# Side chain by side chain: a minibinder for a CDGSH zinc finger protein

Our target was the iron-binding zinc finger CDGSH type domain-containing protein.

Target sequence: MSMAEETGTAPAVVIKVVDNGPYQVKGPVRLVDHNGEEYELTGRTQLLCRCGNSAKKPFCDGAHVRTGFAATRAVVEAE

Starting minibinder: SEEELEDAVIESMEGEMEQGEDGLNVENVKMAIRNIARLVRKKGMSHDAAIKTIIKAFGLDKEDAAVVAKNYRKFLARLQ

The predicted pose of the binder on its target:
Amino acid sequence: MSMAEETGTAPAVVIKVVDNGPYQVKGPVRLVDHNGEEYELTGRTQLLCRCGNSAKKPFCDGAHVRTGFAATRAVVEAE
Amino acid sequence: SEEELEDAVIESMEGEMEQGEDGLNVENVKMAIRNIARLVRKKGMSHDAAIKTIIKAFGLDKEDAAVVAKNYRKFLARLQ
């Protein structure tokens, strides 16, 4: 009898791409900068800039609302 | 400036913004309140409309939306 049960209970980190908005990251993550240094994170939900206009990159500051950022799921044609 | 006053009031509220273990951190709550206030101040939106707009724009679930709305109302009371 195969014991296919996996005892891994690691909570999935869920990244929601908010329509016309930020990446919403829920769960235990480490956020590191380009030098490998970690940002200090509090709480388990982070809002990360997707629009490119935040003054507090990599964190969302609401610039996507001010600029009218429009981005929805792209359709990528298979080759 | 009005934005500086709003920021000062928001920062004074930090100790009152307790969050759940899995919810938005305090900085995200402050950010949401700032953006709600900006919509009201700069766009003339009603408070309720601005709250709903930011809840949607930030993708907040019901628990986080309630926390933001509650703290925004506290912020308004402190401004007055």
């Amino acid at each position: 009898m195969s014991m296919a049960e996996e005892t891994g209970t690691a909570p999935a980190v869920v990244i929601k791409v908010v329509d016309n908005g930020p990446y919403q990251v829920k769960g235990p993550v480490r956020l590191v900068d380009h030098n490998g240094e970690e940002y200090e994170l509090t709480g388990r939900t982070q809002l990360l800039c997707r629009c490119g206009n935040s003054a507090k990159k990599p964190f969302c500051d609401g610039a996507h609302v001010r600029t009218g950022f429009a981005a929805t799921r792209a359709v990528v044609e298979a080759e | 400036s009005e934005e500086e006053l709003e920021d000062a009031v928001i920062e004074s509220m930090e100790g009152e913004m307790e969050q759940g273990e899995d919810g938005l951190n305090v900085e995200n709550v402050k950010m949401a309140i700032r953006n709600i206030a900006r919509l009201v101040r700069k766009k003339g939106m009603s408070h309720d409309a601005a709250i709903k707009t930011i809840i949607k724009a930030f993708g907040l679930d019901k628990e986080d939306a309630a926390v933001v709305a509650k703290n925004y109302r506290k912020f308004l009371a402190r401004l007055q």

Every structure and every effect on binding that follows was a computer prediction, and none was measured.

## 1. p.Phe58Gln

We began in the binder's third helix, with glutamine replacing Phe58, whose ring lay against the target's Leu47, Gly62 and His64. Against the starting design, this mutation likely lost on binding.

Of those partners, glutamine kept only Leu47. The binder's Asn28 gained hydrogen bonds to the target backbone, but a long polar side chain was probably a poor substitute for the ring. The starting design remained the current lead.

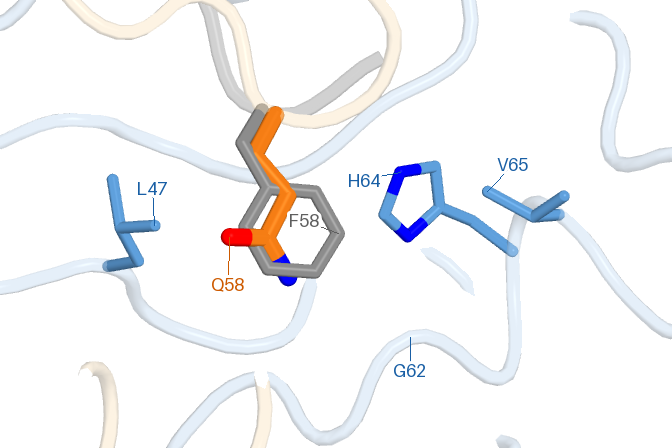
The p.Phe58Gln site, with the old side chain in gray, the new one in orange, and target residues Leu47, Gly62, His64 and Val65 in blue. Only one of the repeated predictions is pictured each time, with dashes for its possible hydrogen bonds; the text counts only contacts that most of the models share.

## 2. p.Ile54Leu

A turn earlier in that helix, Ile54 rested on the target's Val65. Introducing leucine was predicted to leave binding intact.

Leucine made no lasting contact with the target, while the binder's Phe58 picked up target Cys60. Either the Val65 contact mattered little or the new one compensated. Like any tie, this variant was not carried forward.

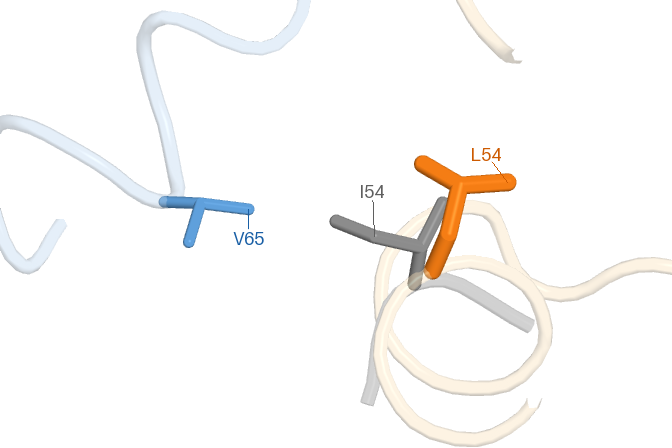
The p.Ile54Leu site beside target Val65.

## 3. p.Asn35Lys

Over in the binder's second helix, Asn35 hydrogen-bonded to the backbone of target Asp61. Per the model, binding after a change to lysine moved neither up nor down relative to the current lead.

Lysine gave up that bond, leaned on target Gly62 and brought its positive charge near target Arg66. Meanwhile, the binder's Asn28 bonded to the backbone of target Leu47 and Cys60, perhaps offsetting the cost.

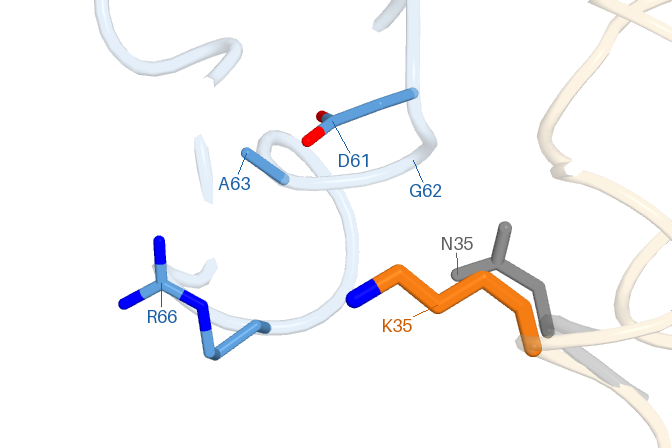
The p.Asn35Lys site with target Asp61, Gly62, Ala63 and Arg66.

## 4. p.Leu39Ser

Further along the second helix, Leu39 only grazed the target's Val65. With serine there, predicted affinity matched that of the current lead.

Serine just brushed target Arg66, and the binder shifted on the target. Its Phe58 lost target Gly62 and His64, while its Asn28, Ala32 and Ile36 found target Thr42, Asp61 and Gly62, respectively. This looked like an even trade between arrangements.

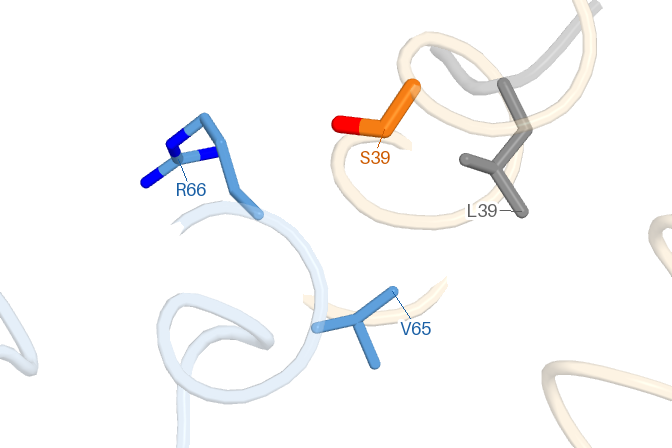
The p.Leu39Ser site with target Val65 and Arg66.

## 5. p.Phe58Tyr

This variant added a hydroxyl to the binder's Phe58, the ring touching target Leu47, Gly62 and His64. Where tyrosine stood in, computed affinity was preserved.

The ring kept those neighbors and added a hydrogen bond to the Gly62 backbone. A hydroxyl must shed water to make such a bond, which may explain the lack of a net gain. Phenylalanine stayed.

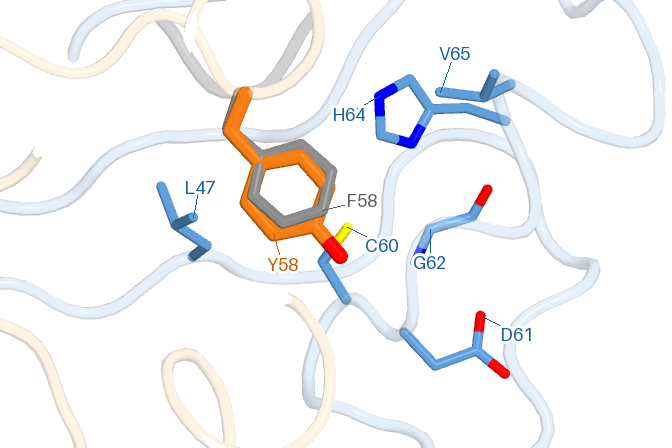
The p.Phe58Tyr site among target Leu47, Cys60, Asp61, Gly62, His64 and Val65.

## 6. p.Gly59Thr

In the loop after the binder's third helix, Gly59 used its backbone to hydrogen-bond to target Gln24. Against the current lead, threonine here likely lost on binding.

The bond survived, and threonine even added contact with target Val18, so the contacts did not explain the loss. One possibility was strain, since glycine allows backbone angles that a branched residue resists.

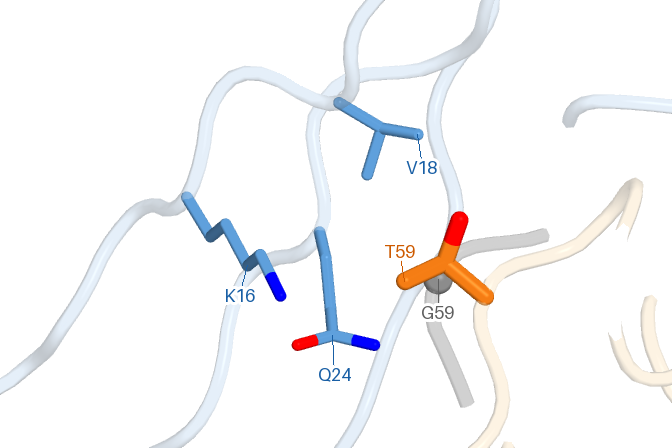
The p.Gly59Thr site with target Lys16, Val18 and Gln24.

## 7. p.Phe58Thr

Next, threonine replaced the binder's Phe58, removing the ring that met target Leu47, Gly62 and His64. Introducing it was predicted to leave binding intact.

Like glutamine, threonine retained only Leu47, so losing the ring did not always carry a net penalty. This time the binder's Leu60 also reached target Leu47, and its Asp64 hydrogen-bonded to target Thr45. Those additions may have made up the difference.

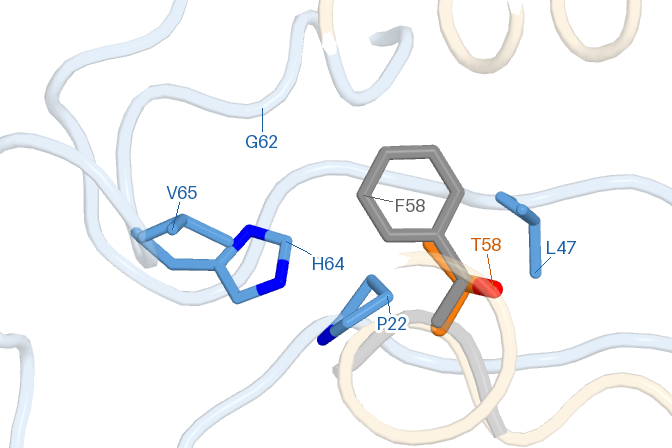
The p.Phe58Thr site with target Pro22, Leu47, Gly62, His64 and Val65.

## 8. p.Ala57Ser

Next door in the third helix, the backbone of Ala57 hydrogen-bonded to the target's His64. Per the model, binding after a change to serine moved upward relative to the current lead.

Serine kept the backbone bond and also engaged His64 through its hydroxyl. A small polar group plausibly suited a histidine already held close by, though a new salt bridge between binder Asp22 and target Arg44 may also have helped. This variant became the current lead.

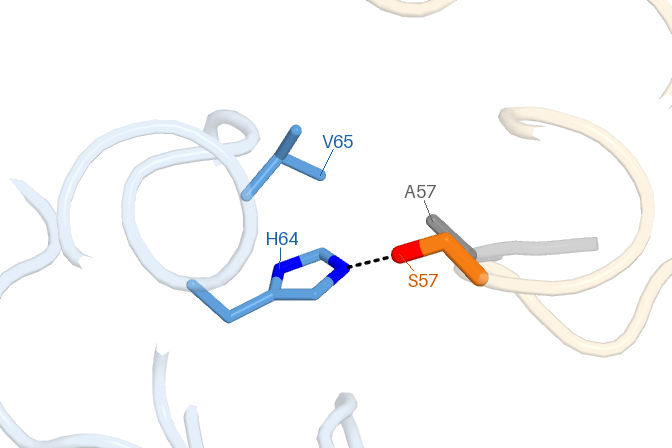
The p.Ala57Ser site with target His64 and Val65.

## 9. p.Phe58Tyr

With Ser57 in place, the binder's Phe58 touched target Leu47, Cys60, Gly62 and His64, and tyrosine was tried again. The variant's predicted affinity decreased relative to the current lead.

Tyrosine lost Cys60 and lacked its earlier hydrogen bond to Gly62. The binder's loop also rearranged its contacts, breaking the bridge from Asp22 to target Arg44. Since the same mutation had tied before, the neighboring serine had apparently changed what this position could accommodate.

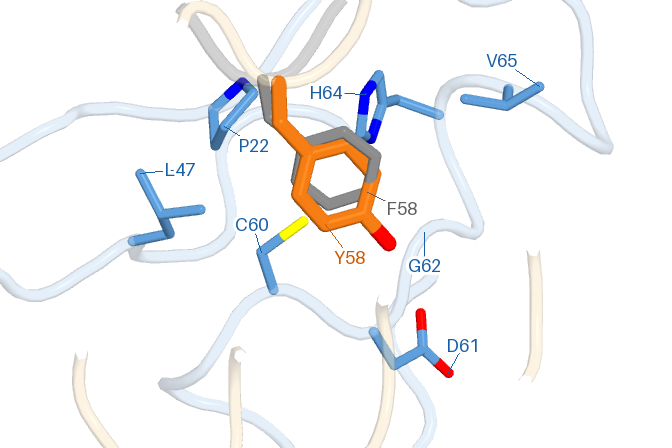
The p.Phe58Tyr site with target Pro22, Leu47, Cys60, Asp61, Gly62, His64 and Val65.

## 10. p.Gly23Glu

In the loop before the binder's second helix, Gly23 made backbone-to-backbone hydrogen bonds with target Arg44 and Thr45. Where glutamate took its place, modelled affinity was preserved.

Those bonds disappeared, leaving only glancing contact with target Gly43 and Arg44, and binder Leu24 let go of target Leu47. Attraction between glutamate and arginine might have compensated, but the contacts gave no clear account of the tie.

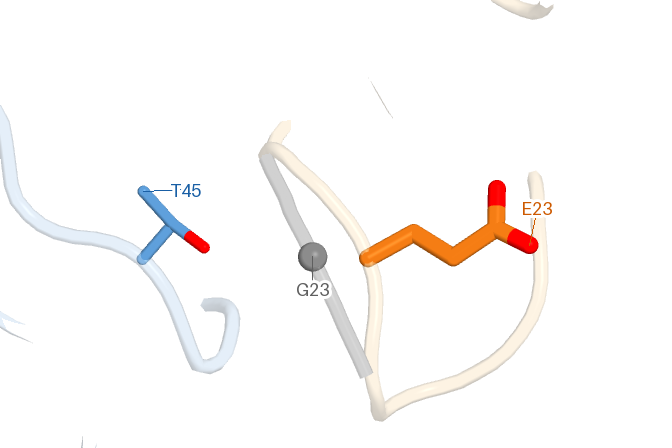
The p.Gly23Glu site beside target Thr45.

## 11. p.Arg38Trp

Back in the second helix, tryptophan replaced Arg38, which had lain against the target's Arg66. Against the current lead, this mutation likely won on binding.

Tryptophan kept that contact, presumably relieving the repulsion between positive charges while offering the aromatic surface that arginine favors. Binder Asn35 also hydrogen-bonded to Arg66, binder Leu39 settled onto target Val65, and the backbone of binder Phe58 bonded to target Gln24. The current lead now carried Ser57 and Trp38.

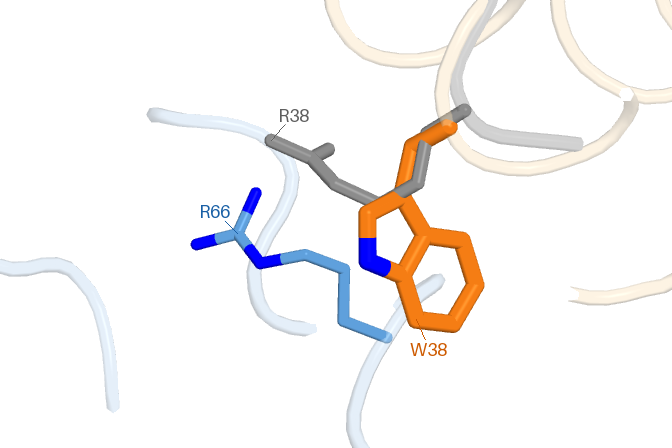
The p.Arg38Trp site beside target Arg66.

## 12. p.Met31Phe

Earlier in the same helix, Met31 nestled against Asp61 in a target loop. Introducing phenylalanine was predicted to lower binding sharply.

The ring touched target Lys56 as well as Asp61, and binder Asn25 and Val26 gained hydrogen bonds, but binder Phe58 lost its bond to target Gln24. A rigid ring may have fitted poorly where methionine could bend, although the contacts hardly explained so large a drop.

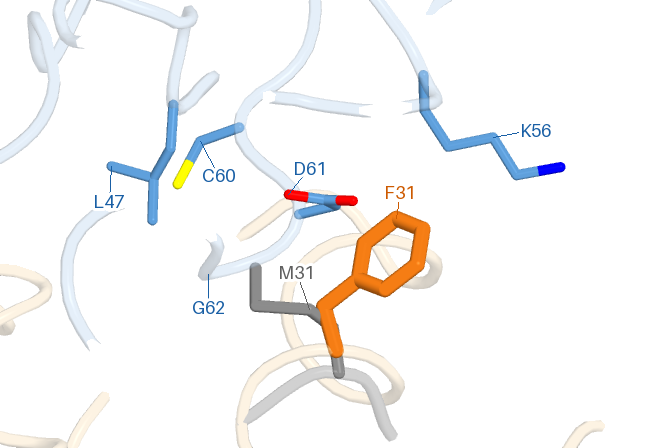
The p.Met31Phe site with target Leu47, Lys56, Cys60, Asp61 and Gly62.

## 13. p.Met31Tyr

The binder's Met31, still against target Asp61 in the current lead, was then exchanged for tyrosine. Per the model, binding moved downward.

Tyrosine likewise touched target Lys56 and Asp61. Binder Phe58 again lost its bond to target Gln24, and binder Asp64 lost its salt bridge to target Lys26. The penalty was smaller than phenylalanine's, but both results suggested a preference for a slender, flexible side chain.

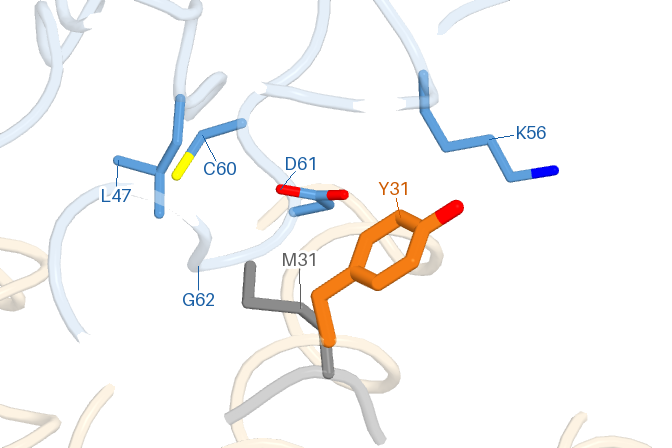
The p.Met31Tyr site with target Leu47, Lys56, Cys60, Asp61 and Gly62.

## 14. p.Ser1Asn

At the binder's amino terminus, Ser1 had no stable contact with the target. With asparagine there, predicted affinity matched that of the current lead.

Asparagine found no partner either. Exchanging small polar residues away from the interface probably changed nothing the target could sense.

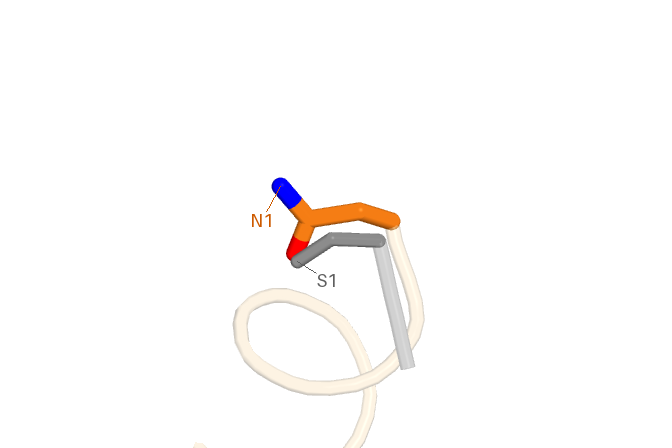
The p.Ser1Asn site, with no target residue near enough to draw.

## 15. p.Asp61Tyr

The binder had an Asp61 of its own, in the loop before its fourth helix, forming a salt bridge with target Lys26. Where tyrosine replaced it, computed affinity was preserved.

Tyrosine made no persistent contact with the target. The bridge therefore seemed dispensable, perhaps because the binder's Asp64 also paired with that lysine.

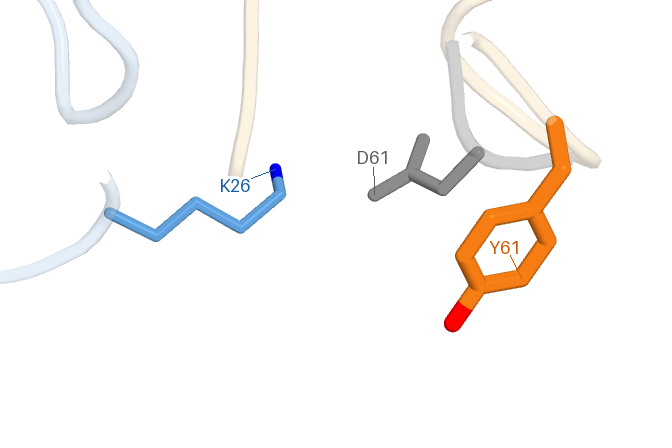
The binder's p.Asp61Tyr site beside target Lys26.

## 16. p.Asp61His

Histidine was tried next in place of that aspartate, the partner of target Lys26. Against the current lead, it likely tied on binding.

Histidine traded the salt bridge for a hydrogen bond to target Lys16. Together with the tyrosine result, this suggested that the position needed no negative charge. The current lead kept its aspartate.

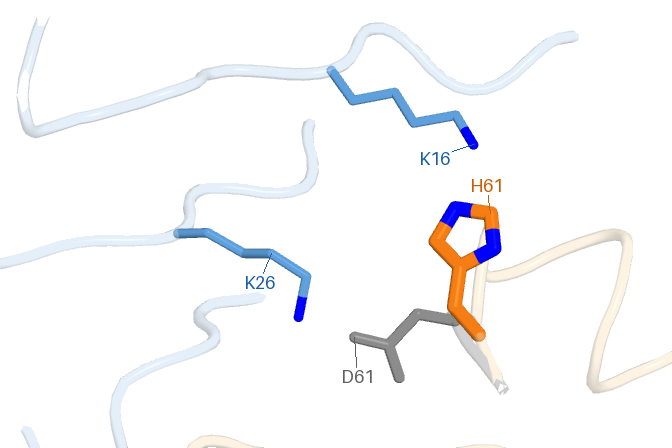
The binder's p.Asp61His site with target Lys16 and Lys26.

## 17. p.Ala32Ile

In the binder's second helix, Ala32 made no sustained contact with the target. Introducing isoleucine was predicted to raise binding above that of the current lead.

The larger side chain just reached target Leu47, while binder Phe58 lost its backbone bond to target Gln24. Extra hydrophobic cover near Leu47 may have helped, but so light a touch was an incomplete explanation. The gain also suggested that losing the Gln24 bond could not alone explain the Met31 results. This mutation was kept.

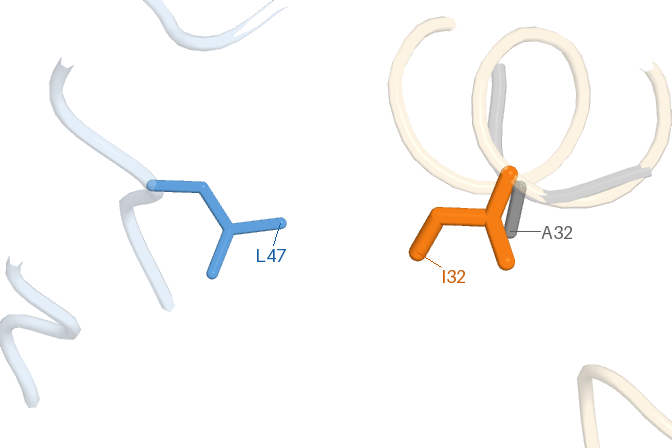
The p.Ala32Ile site beside target Leu47.

## The final design and what the predictions favored

The best design combined p.Ala32Ile, p.Arg38Trp and p.Ala57Ser. Its predicted binding ranked far above that of the starting design, and its interface was modelled with confidence.

Final sequence: SEEELEDAVIESMEGEMEQGEDGLNVENVKMIIRNIAWLVRKKGMSHDAAIKTIIKSFGLDKEDAAVVAKNYRKFLARLQ

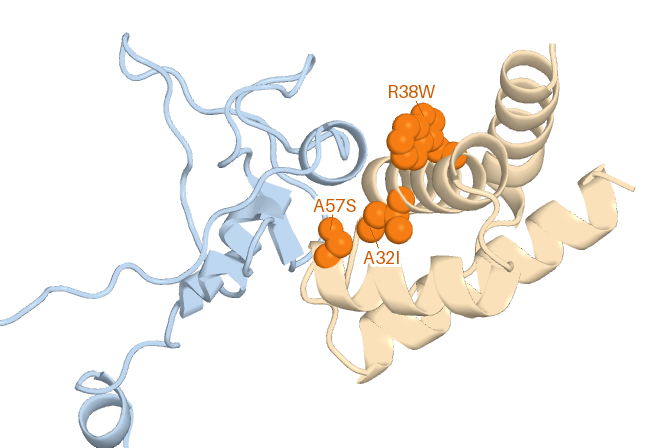
The whole final complex, with the target in pale blue, the binder in pale orange, and the side chains from p.Ala32Ile, p.Arg38Trp and p.Ala57Ser as orange spheres.

So what did this target want from a binder? Around its Leu47 and its Cys60 to Gly62 loop, the predictions favored hydrophobic side chains of the appropriate shape: phenylalanine at binder position 58, isoleucine at 32 and flexible methionine at 31. Along the target's helix, they favored a small hydrogen-bonding serine at binder position 57 for His64, and an uncharged aromatic tryptophan at 38 for Arg66.

Other contacts surrounded these. The binder's Asp22 to Asn25 loop ran along target Thr42 to Thr45, its Asn35 bonded to target Asp61 and Arg66, and its Asp61 and Asp64 paired with target Lys26. Binder positions 1, 23, 35, 39, 54 and 61 tolerated the substitutions tried, so a visible contact was not always a necessary one.

The predictions argued against aromatic rings at binder position 31, arginine at 38, threonine in place of Gly59 and glutamine at 58, although threonine at 58 had tied in the starting design. Once Ser57 was present, they also favored keeping Phe58 free of a hydroxyl.